# A helical minibinder on the FAT domain

The binder covers a helical face of the focal adhesion kinase targeting (FAT) domain, where leucines, methionines and alanines lie among polar and charged side chains.

Target sequence: MGELLTASANTKIEGTQKLLNKDLAELISKMRLAQQNAVTSLSEECKRQMLTASHTLAVDAKNLLDAVDQAKVLANLAHPPAE

Starting binder, 75 residues in three helices: SSSISDRFSSFRSSLSSGSSYSPASFEAQEEAERRLREKVDKVMEAIREENIEELEEFAEELVEDIFELVELLLN

Structure prediction before any mutation:
Amino acid sequence: MGELLTASANTKIEGTQKLLNKDLAELISKMRLAQQNAVTSLSEECKRQMLTASHTLAVDAKNLLDAVDQAKVLANLAHPPAE
Amino acid sequence: SSSISDRFSSFRSSLSSGSSYSPASFEAQEEAERRLREKVDKVMEAIREENIEELEEFAEELVEDIFELVELLLN
Repeated sequence: MGELLTASANTKIEGTQKLLNKDLAELISKMRLAQQNAVTSLSEECKRQMLTASHTLAVDAKNLLDAVDQAKVLANLAHPPAE
Repeated sequence: SSSISDRFSSFRSSLSSGSSYSPASFEAQEEAERRLREKVDKVMEAIREENIEELEEFAEELVEDIFELVELLLN
């Protein structure tokens, strides 16, 4: 039972980490495009895409924090603290 | 070229090392979590204001705070 809870928490954290890898790759791509197009007619669209990629990364970082909080709750249910 | 890309390549390598979760440094993990939460808020604020200069700065710091938390979770 405790082994299944630990494995489930690790799987969720690993899934979130893989999503963060993808989000970072997207952000880097959009930042590079914005640099390349700083003085072209595409500048505003590239900046908008960079804003969107940044938002996605921040949301997924919050989801990582939530996954960590959930893992702590599950760990406390299995091994309750003295207080 | 982007320093964020170089830092994330190291982060990706750490993820594939297969380290298990360890709460040995509970206080350091709690501080890293609080810092990451604050940085998420700052990035969201910069997005709302469409402040590109602050967004680039805070997004880099966000990535650093993510690296720190993940390293603590895997070690």

All structures here are computed, and every gain, loss or tie is an estimate rather than a measurement. Each trial mutates the binder's best design so far and is compared with it.

## The first helix and its neighbors

Trial 1 changes serine 5 to glutamate and arginine 12 to glutamate. The short version is that binding is likely worse. Ser5 has no lasting contact, while Arg12 rests against the target's Asn21. The variant cannot be placed reliably, so any harm from the added negative charge is conjecture.

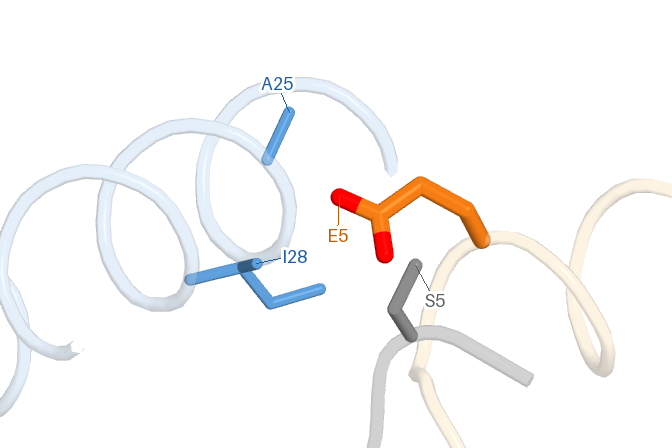
Serine 5 to glutamate near target Ala25 and Ile28, overlaid on the earlier pose, with the old side chain gray, the new one orange and target residues blue. Only one of the repeated predictions is pictured each time, with dashes for its possible hydrogen bonds; the text counts only contacts that most of the models share.

In trial 2, leucine 36 to phenylalanine and glutamate 50 to lysine bring predicted affinity down. Leu36, on helix 2, lies against the target's Leu65, and Glu50, in a loop, grazes its Leu51. The ring may be too bulky, but the variant's position is too uncertain to tell.

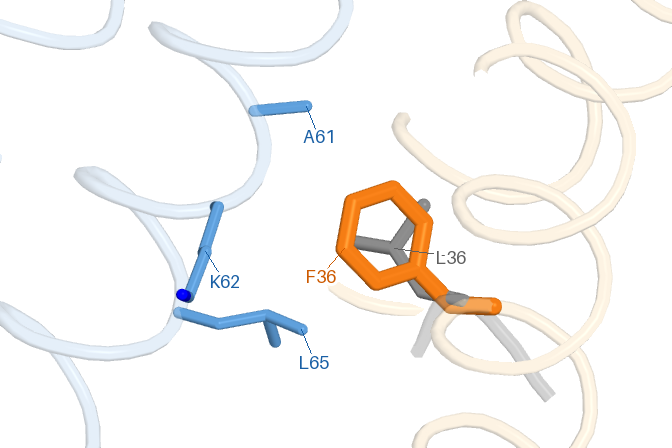
Leucine 36 to phenylalanine, with target Ala61, Lys62 and Leu65.

Trial 3 pairs phenylalanine 8 to leucine with serine 9 to alanine: a better binder, by prediction. Phe8 touches the target's Leu20, Asn21 and Leu24, yet neither new residue makes a steady contact. Alanine generally favors helices, but the contacts do not explain the gain. Both mutations carry forward.

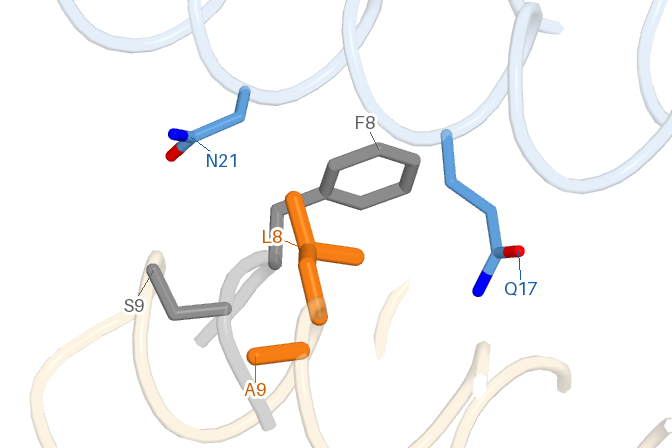
Phenylalanine 8 to leucine and serine 9 to alanine near target Gln17 and Asn21, with the old binder overlaid on the new pose.

## Helix 3 and the hydrophobic middle

Trial 4 makes glutamate 50 to asparagine and glutamate 56 to proline, and computed affinity seems lower. Asn50 still skims the target's Leu51. Position 56 keeps a faint contact with the target's Met31 but loses Met50, as does binder Ile52. Proline lacks a backbone hydrogen-bond donor and may distort helix 3.

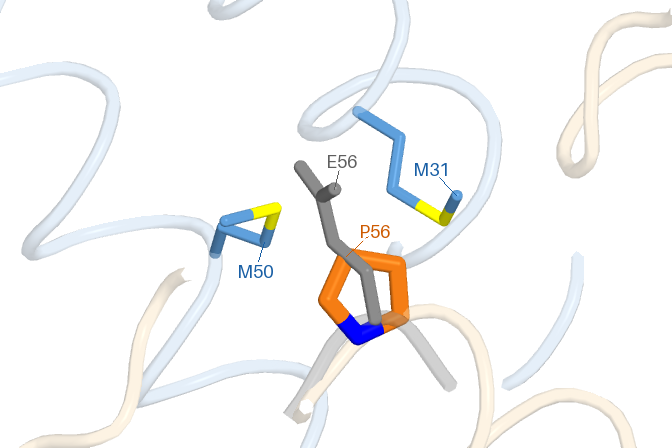
Glutamate 56 to proline, with target Met31 and Met50.

After leucine 15 to phenylalanine and valine 63 to leucine in trial 5, modelled binding moves downward. Phe15 sits more fully on the target's Gln17, and Leu63 reaches its Leu57 as well as Leu24. Binder Leu73 gains the target's Ile13, while binder Ile66 loses Leu57. The larger side chains may displace packing rather than add to it.

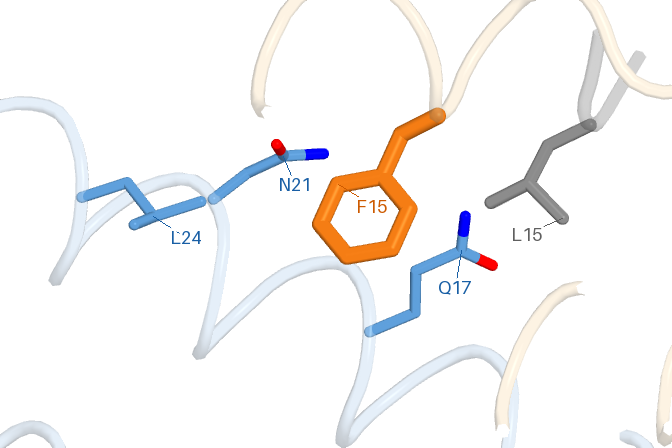
Leucine 15 to phenylalanine near target Gln17, Asn21 and Leu24, with the old binder overlaid on the new pose.

Trial 6 is leucine 55 to phenylalanine alone, and in brief, binding is predicted to weaken. The ring keeps the target's Leu51 and Ser54 and adds Met50, and binder Leu73 again reaches the target's Ile13. These added contacts leave the loss unexplained, though flexible leucine may simply fit better.

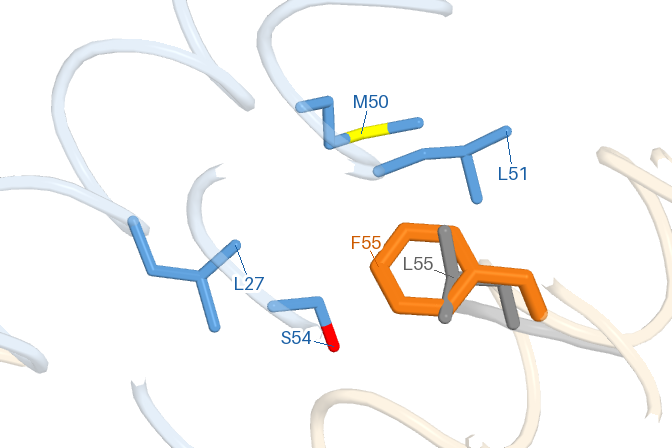
Leucine 55 to phenylalanine, with target Leu27, Met50, Leu51 and Ser54.

For trial 7, methionine 44 to leucine with valine 63 to isoleucine, predicted affinity is sharply down. Met44 spans the target's His55, Ala58 and Val59, and Val63 meets its Leu24. Both replacements remain hydrophobic but change shape. No dependable pose emerges to show which matters.

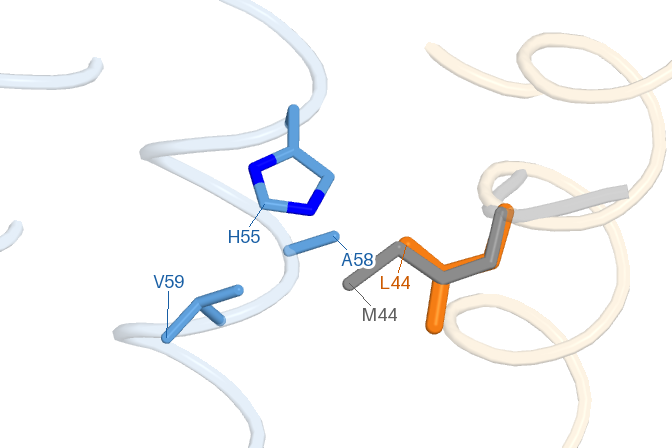
Methionine 44 to leucine, with target His55, Ala58 and Val59.

Trial 8, valine 70 to glutamine: a predicted better binder. Val70, late in helix 3, only brushes the target's Gln17. Glutamine lies against it and hydrogen-bonds to the target's Asn21, while binder Glu56 settles onto the target's Met50. A longer side chain ending in an amide appears to suit this polar spot, and it is kept.

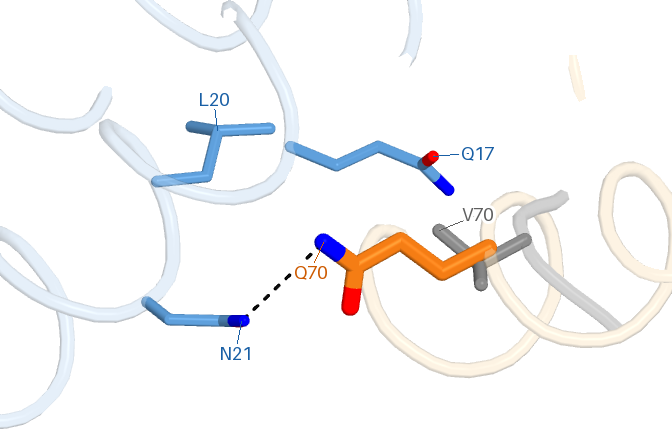
Valine 70 to glutamine, with target Gln17, Leu20 and Asn21.

With leucine 62 to tyrosine in trial 9, computed affinity appears far lower. Tyrosine retains leucine's contacts with the target's Leu57 and Ala58 and adds a hydrogen bond to the Ala58 backbone. However, the binder shifts: its Met44 leaves the target's His55, and its Ile66 leaves Leu20 and Ala61. The ring probably needs more room than this central site offers.

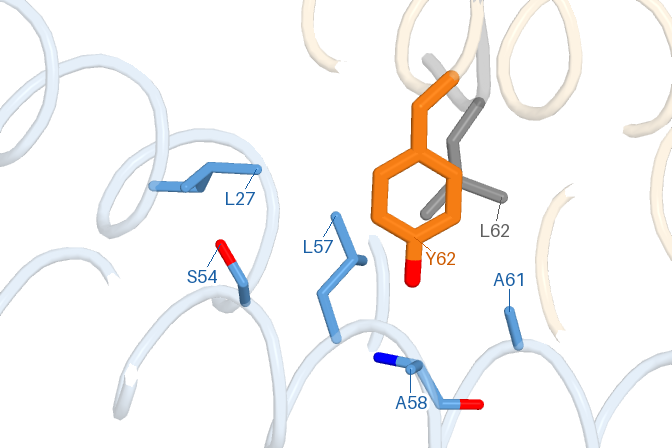
Leucine 62 to tyrosine, with target Leu27, Ser54, Leu57, Ala58 and Ala61.

## Along helices 2 and 3

Trial 10 combines arginine 37 to asparagine, glutamate 56 to valine, leucine 62 to isoleucine and valine 63 to leucine. According to the model, binding falls steeply. Arg37 lies on the target's Leu65 and forms a salt bridge with its Asp69, which neutral asparagine cannot do. The other sites face the target's Met50, Leu57, Ala58 and Leu24. With no trustworthy pose, the cause stays unresolved.

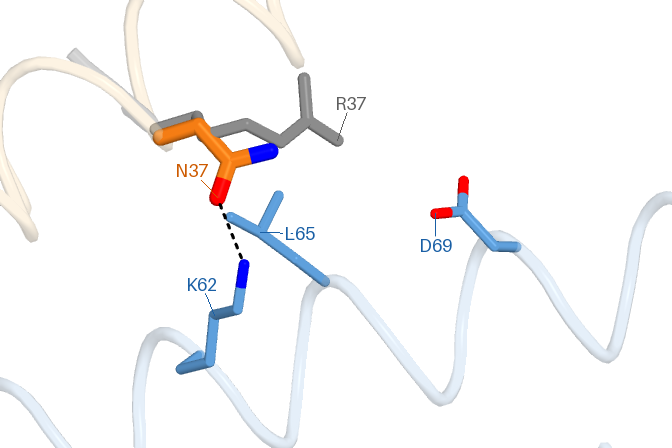
Arginine 37 to asparagine, with target Lys62, Leu65 and Asp69.

The short version of trial 11, isoleucine 47 to lysine with glutamate 56 to aspartate, is likely no change in binding. Lys47 on the binder keeps the target's Leu51 and His55, perhaps through its hydrocarbon stem, but loses Ser54. Asp56 still meets the target's Met50. Binder Leu36 and Val43 gain the target's Ala61 and Ala58, respectively, while binder Met44 loses His55. The changes may cancel, and neither mutation is kept.

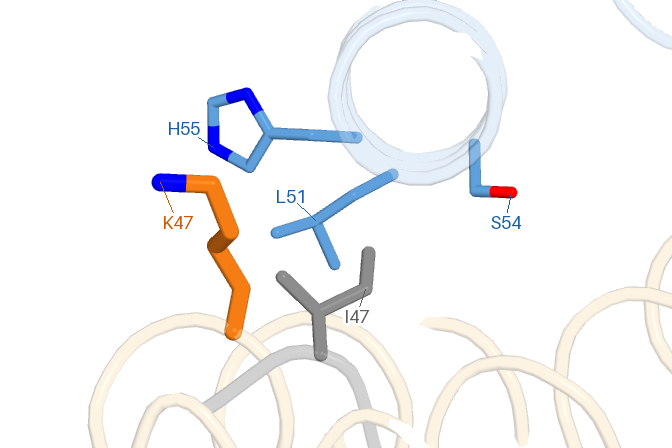
Isoleucine 47 to lysine, with target Leu51, Ser54 and His55.

In trial 12, glutamine 29 to phenylalanine and glutamine 70 to lysine send predicted affinity far down. Gln29 only grazes the target's Val68 and Lys72, whereas Gln70 holds its Gln17 and Asn21. Replacing the amide with a positive charge could spoil that hydrogen bond, but the variant has no reliable placement, and the ring could also be responsible.

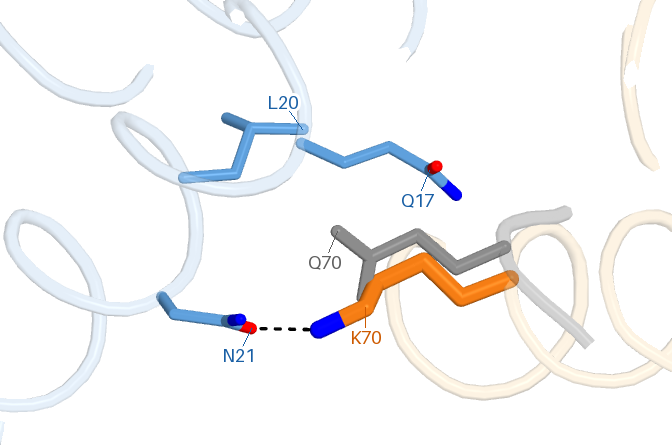
Glutamine 70 to lysine, with target Gln17, Leu20 and Asn21.

Trial 13, leucine 36 to valine plus methionine 44 to serine: a much worse binder in the prediction. Val36 still reaches the target's Leu65, but Ser44 gives up its His55 and Val59 and scarcely reaches Ala58. Binder Val40 and Leu62 also lose that alanine. Shortening these side chains probably removes packing without supplying anything in return.

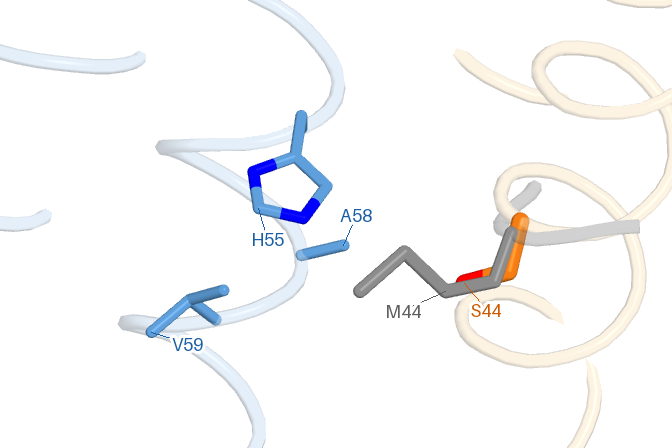
Methionine 44 to serine, with target His55, Ala58 and Val59.

Trial 14 makes valine 40 to isoleucine and glutamate 56 to phenylalanine, and modelled affinity looks higher. Position 40 moves from the target's Ala58 to its Ala61 and Lys62. Where Glu56 touches only the target's Met50, the ring also covers Met31, Ala34 and Gln35. Binder Leu55 and Ala59 gain the target's Met50 and Met31, respectively. Methionines pack well against aromatic rings, a plausible benefit, although neither mutation is tested alone. Both carry forward.

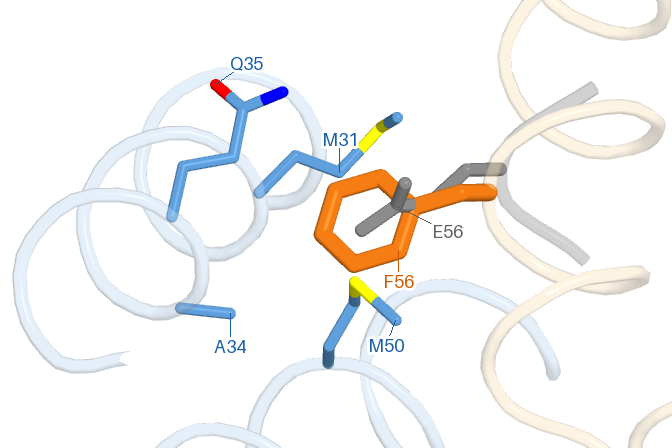
Glutamate 56 to phenylalanine, with target Met31, Ala34, Gln35 and Met50.

After glutamate 50 to alanine and leucine 73 to valine in trial 15, modelled binding moves far downward. Position 50 remains marginal beside the target's Leu51. Near the end of helix 3, Val73 touches the target's Ile13 instead of Leu64 and Val68. Binder Gln70 regains the target's Gln17, but Phe56 loses Ala34 and Ala59 loses Met31. Valine may be too short to hold this end in place, though every variant replacing Glu50 also fares worse.

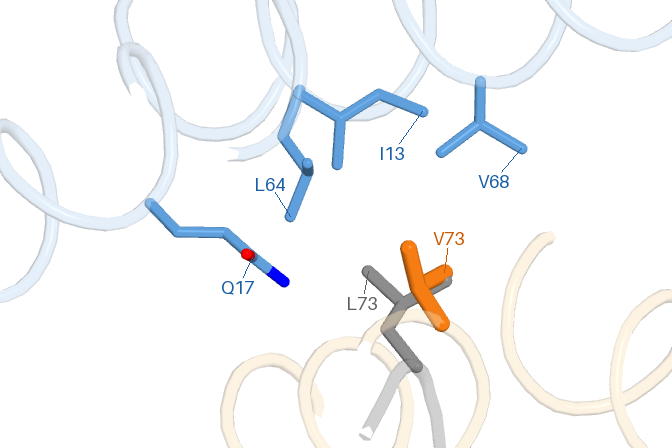
Leucine 73 to valine, with target Ile13, Gln17, Leu64 and Val68.

## Polar contacts and the charged rim

Trial 16 combines isoleucine 4 to proline, methionine 44 to glutamate, alanine 59 to asparagine and valine 63 to isoleucine. In short, binding is likely better. Pro4 keeps the target's Ile28 but loses Met31. Glu44 trades packing on the target's His55 and Ala58 for a salt bridge with Lys62, which neither leucine nor serine could offer.

Asn59 keeps the target's Met31, adds Leu27 and hydrogen-bonds to Ser54. Ile63 extends from the target's Leu24 to Leu27. Binder Leu62 and Ile66 lose the target's Ala58 and Leu20, respectively. The new contacts may outweigh these losses, but no single mutation can be credited, and Ile63 also appears in the much poorer trial 7. All four are kept.

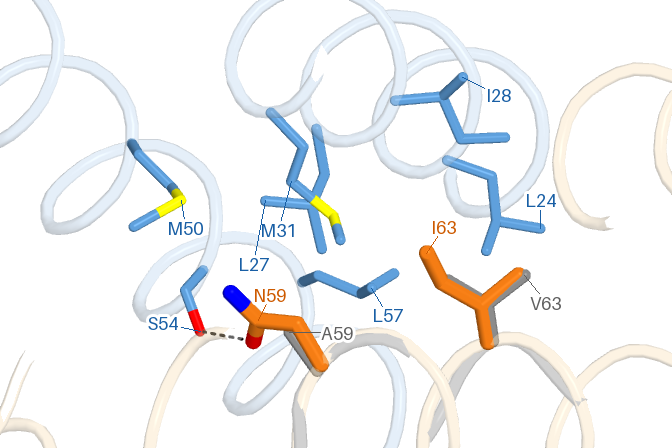
Valine 63 to isoleucine and alanine 59 to asparagine, with target Leu24, Leu27, Ile28, Met31, Met50, Ser54 and Leu57.

For trial 17, proline 4 to arginine with glutamate 33 to lysine, predicted affinity is essentially flat. Arg4 loses the target's Ile28, and binder Leu73 loses Leu64. Glu33 pairs with the target's Lys72 but sits near its like-charged Asp69. Lys33 reverses that arrangement while staying on the target's Leu65. Either charge apparently meets both attraction and repulsion here. Neither mutation is kept.

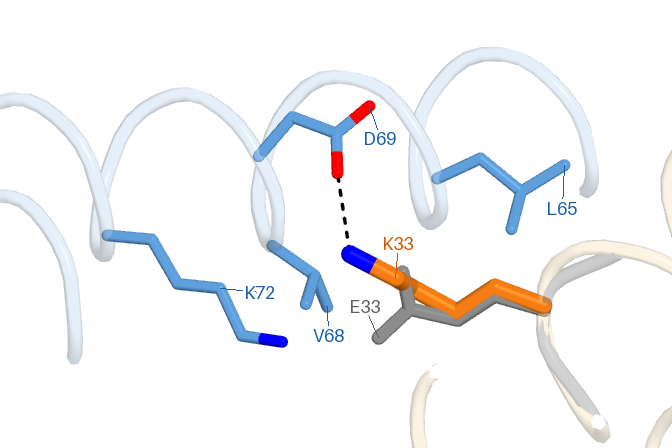
Glutamate 33 to lysine, with target Leu65, Val68, Asp69 and Lys72.

## The whole interface

The best design overall comes from trial 16 and includes the mutations of trials 3, 8 and 14. It is predicted to bind far better than the start, with a confidently modelled interface.

Final binder: SSSPSDRLASFRSSLSSGSSYSPASFEAQEEAERRLREKIDKVEEAIREENIEELFEFNEELIEDIFELQELLLN

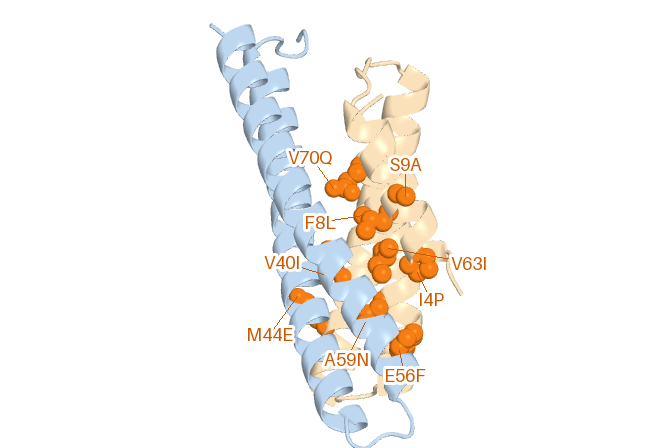
The final complex, with the target pale blue, the binder pale orange and side chains that differ from the start as orange spheres.

The predictions favor a hydrophobic strip along helix 3. Binder Leu55, Leu62, Ile63, Ile66 and Leu73 cover target leucines 24, 51, 57 and 64, and Phe56 spreads over the target's Met31 and Met50. Helix 2 supports them with aliphatic Leu36, Ile40 and Ile47.

The favored polar residues have specific partners. Binder Gln70 suits the target's Asn21, and binder Asn59 its Ser54. Binder Glu30, Arg37 and Glu44 complement the target's Lys72, Asp69 and Lys62, respectively.

The predictions argue against aromatic rings at binder positions 55 and 62, even when they add contacts. More tentatively, because these mutations come with others, they disfavor proline at 56, lysine at 70, losing Arg37, and shortening the side chains at 44 or 73.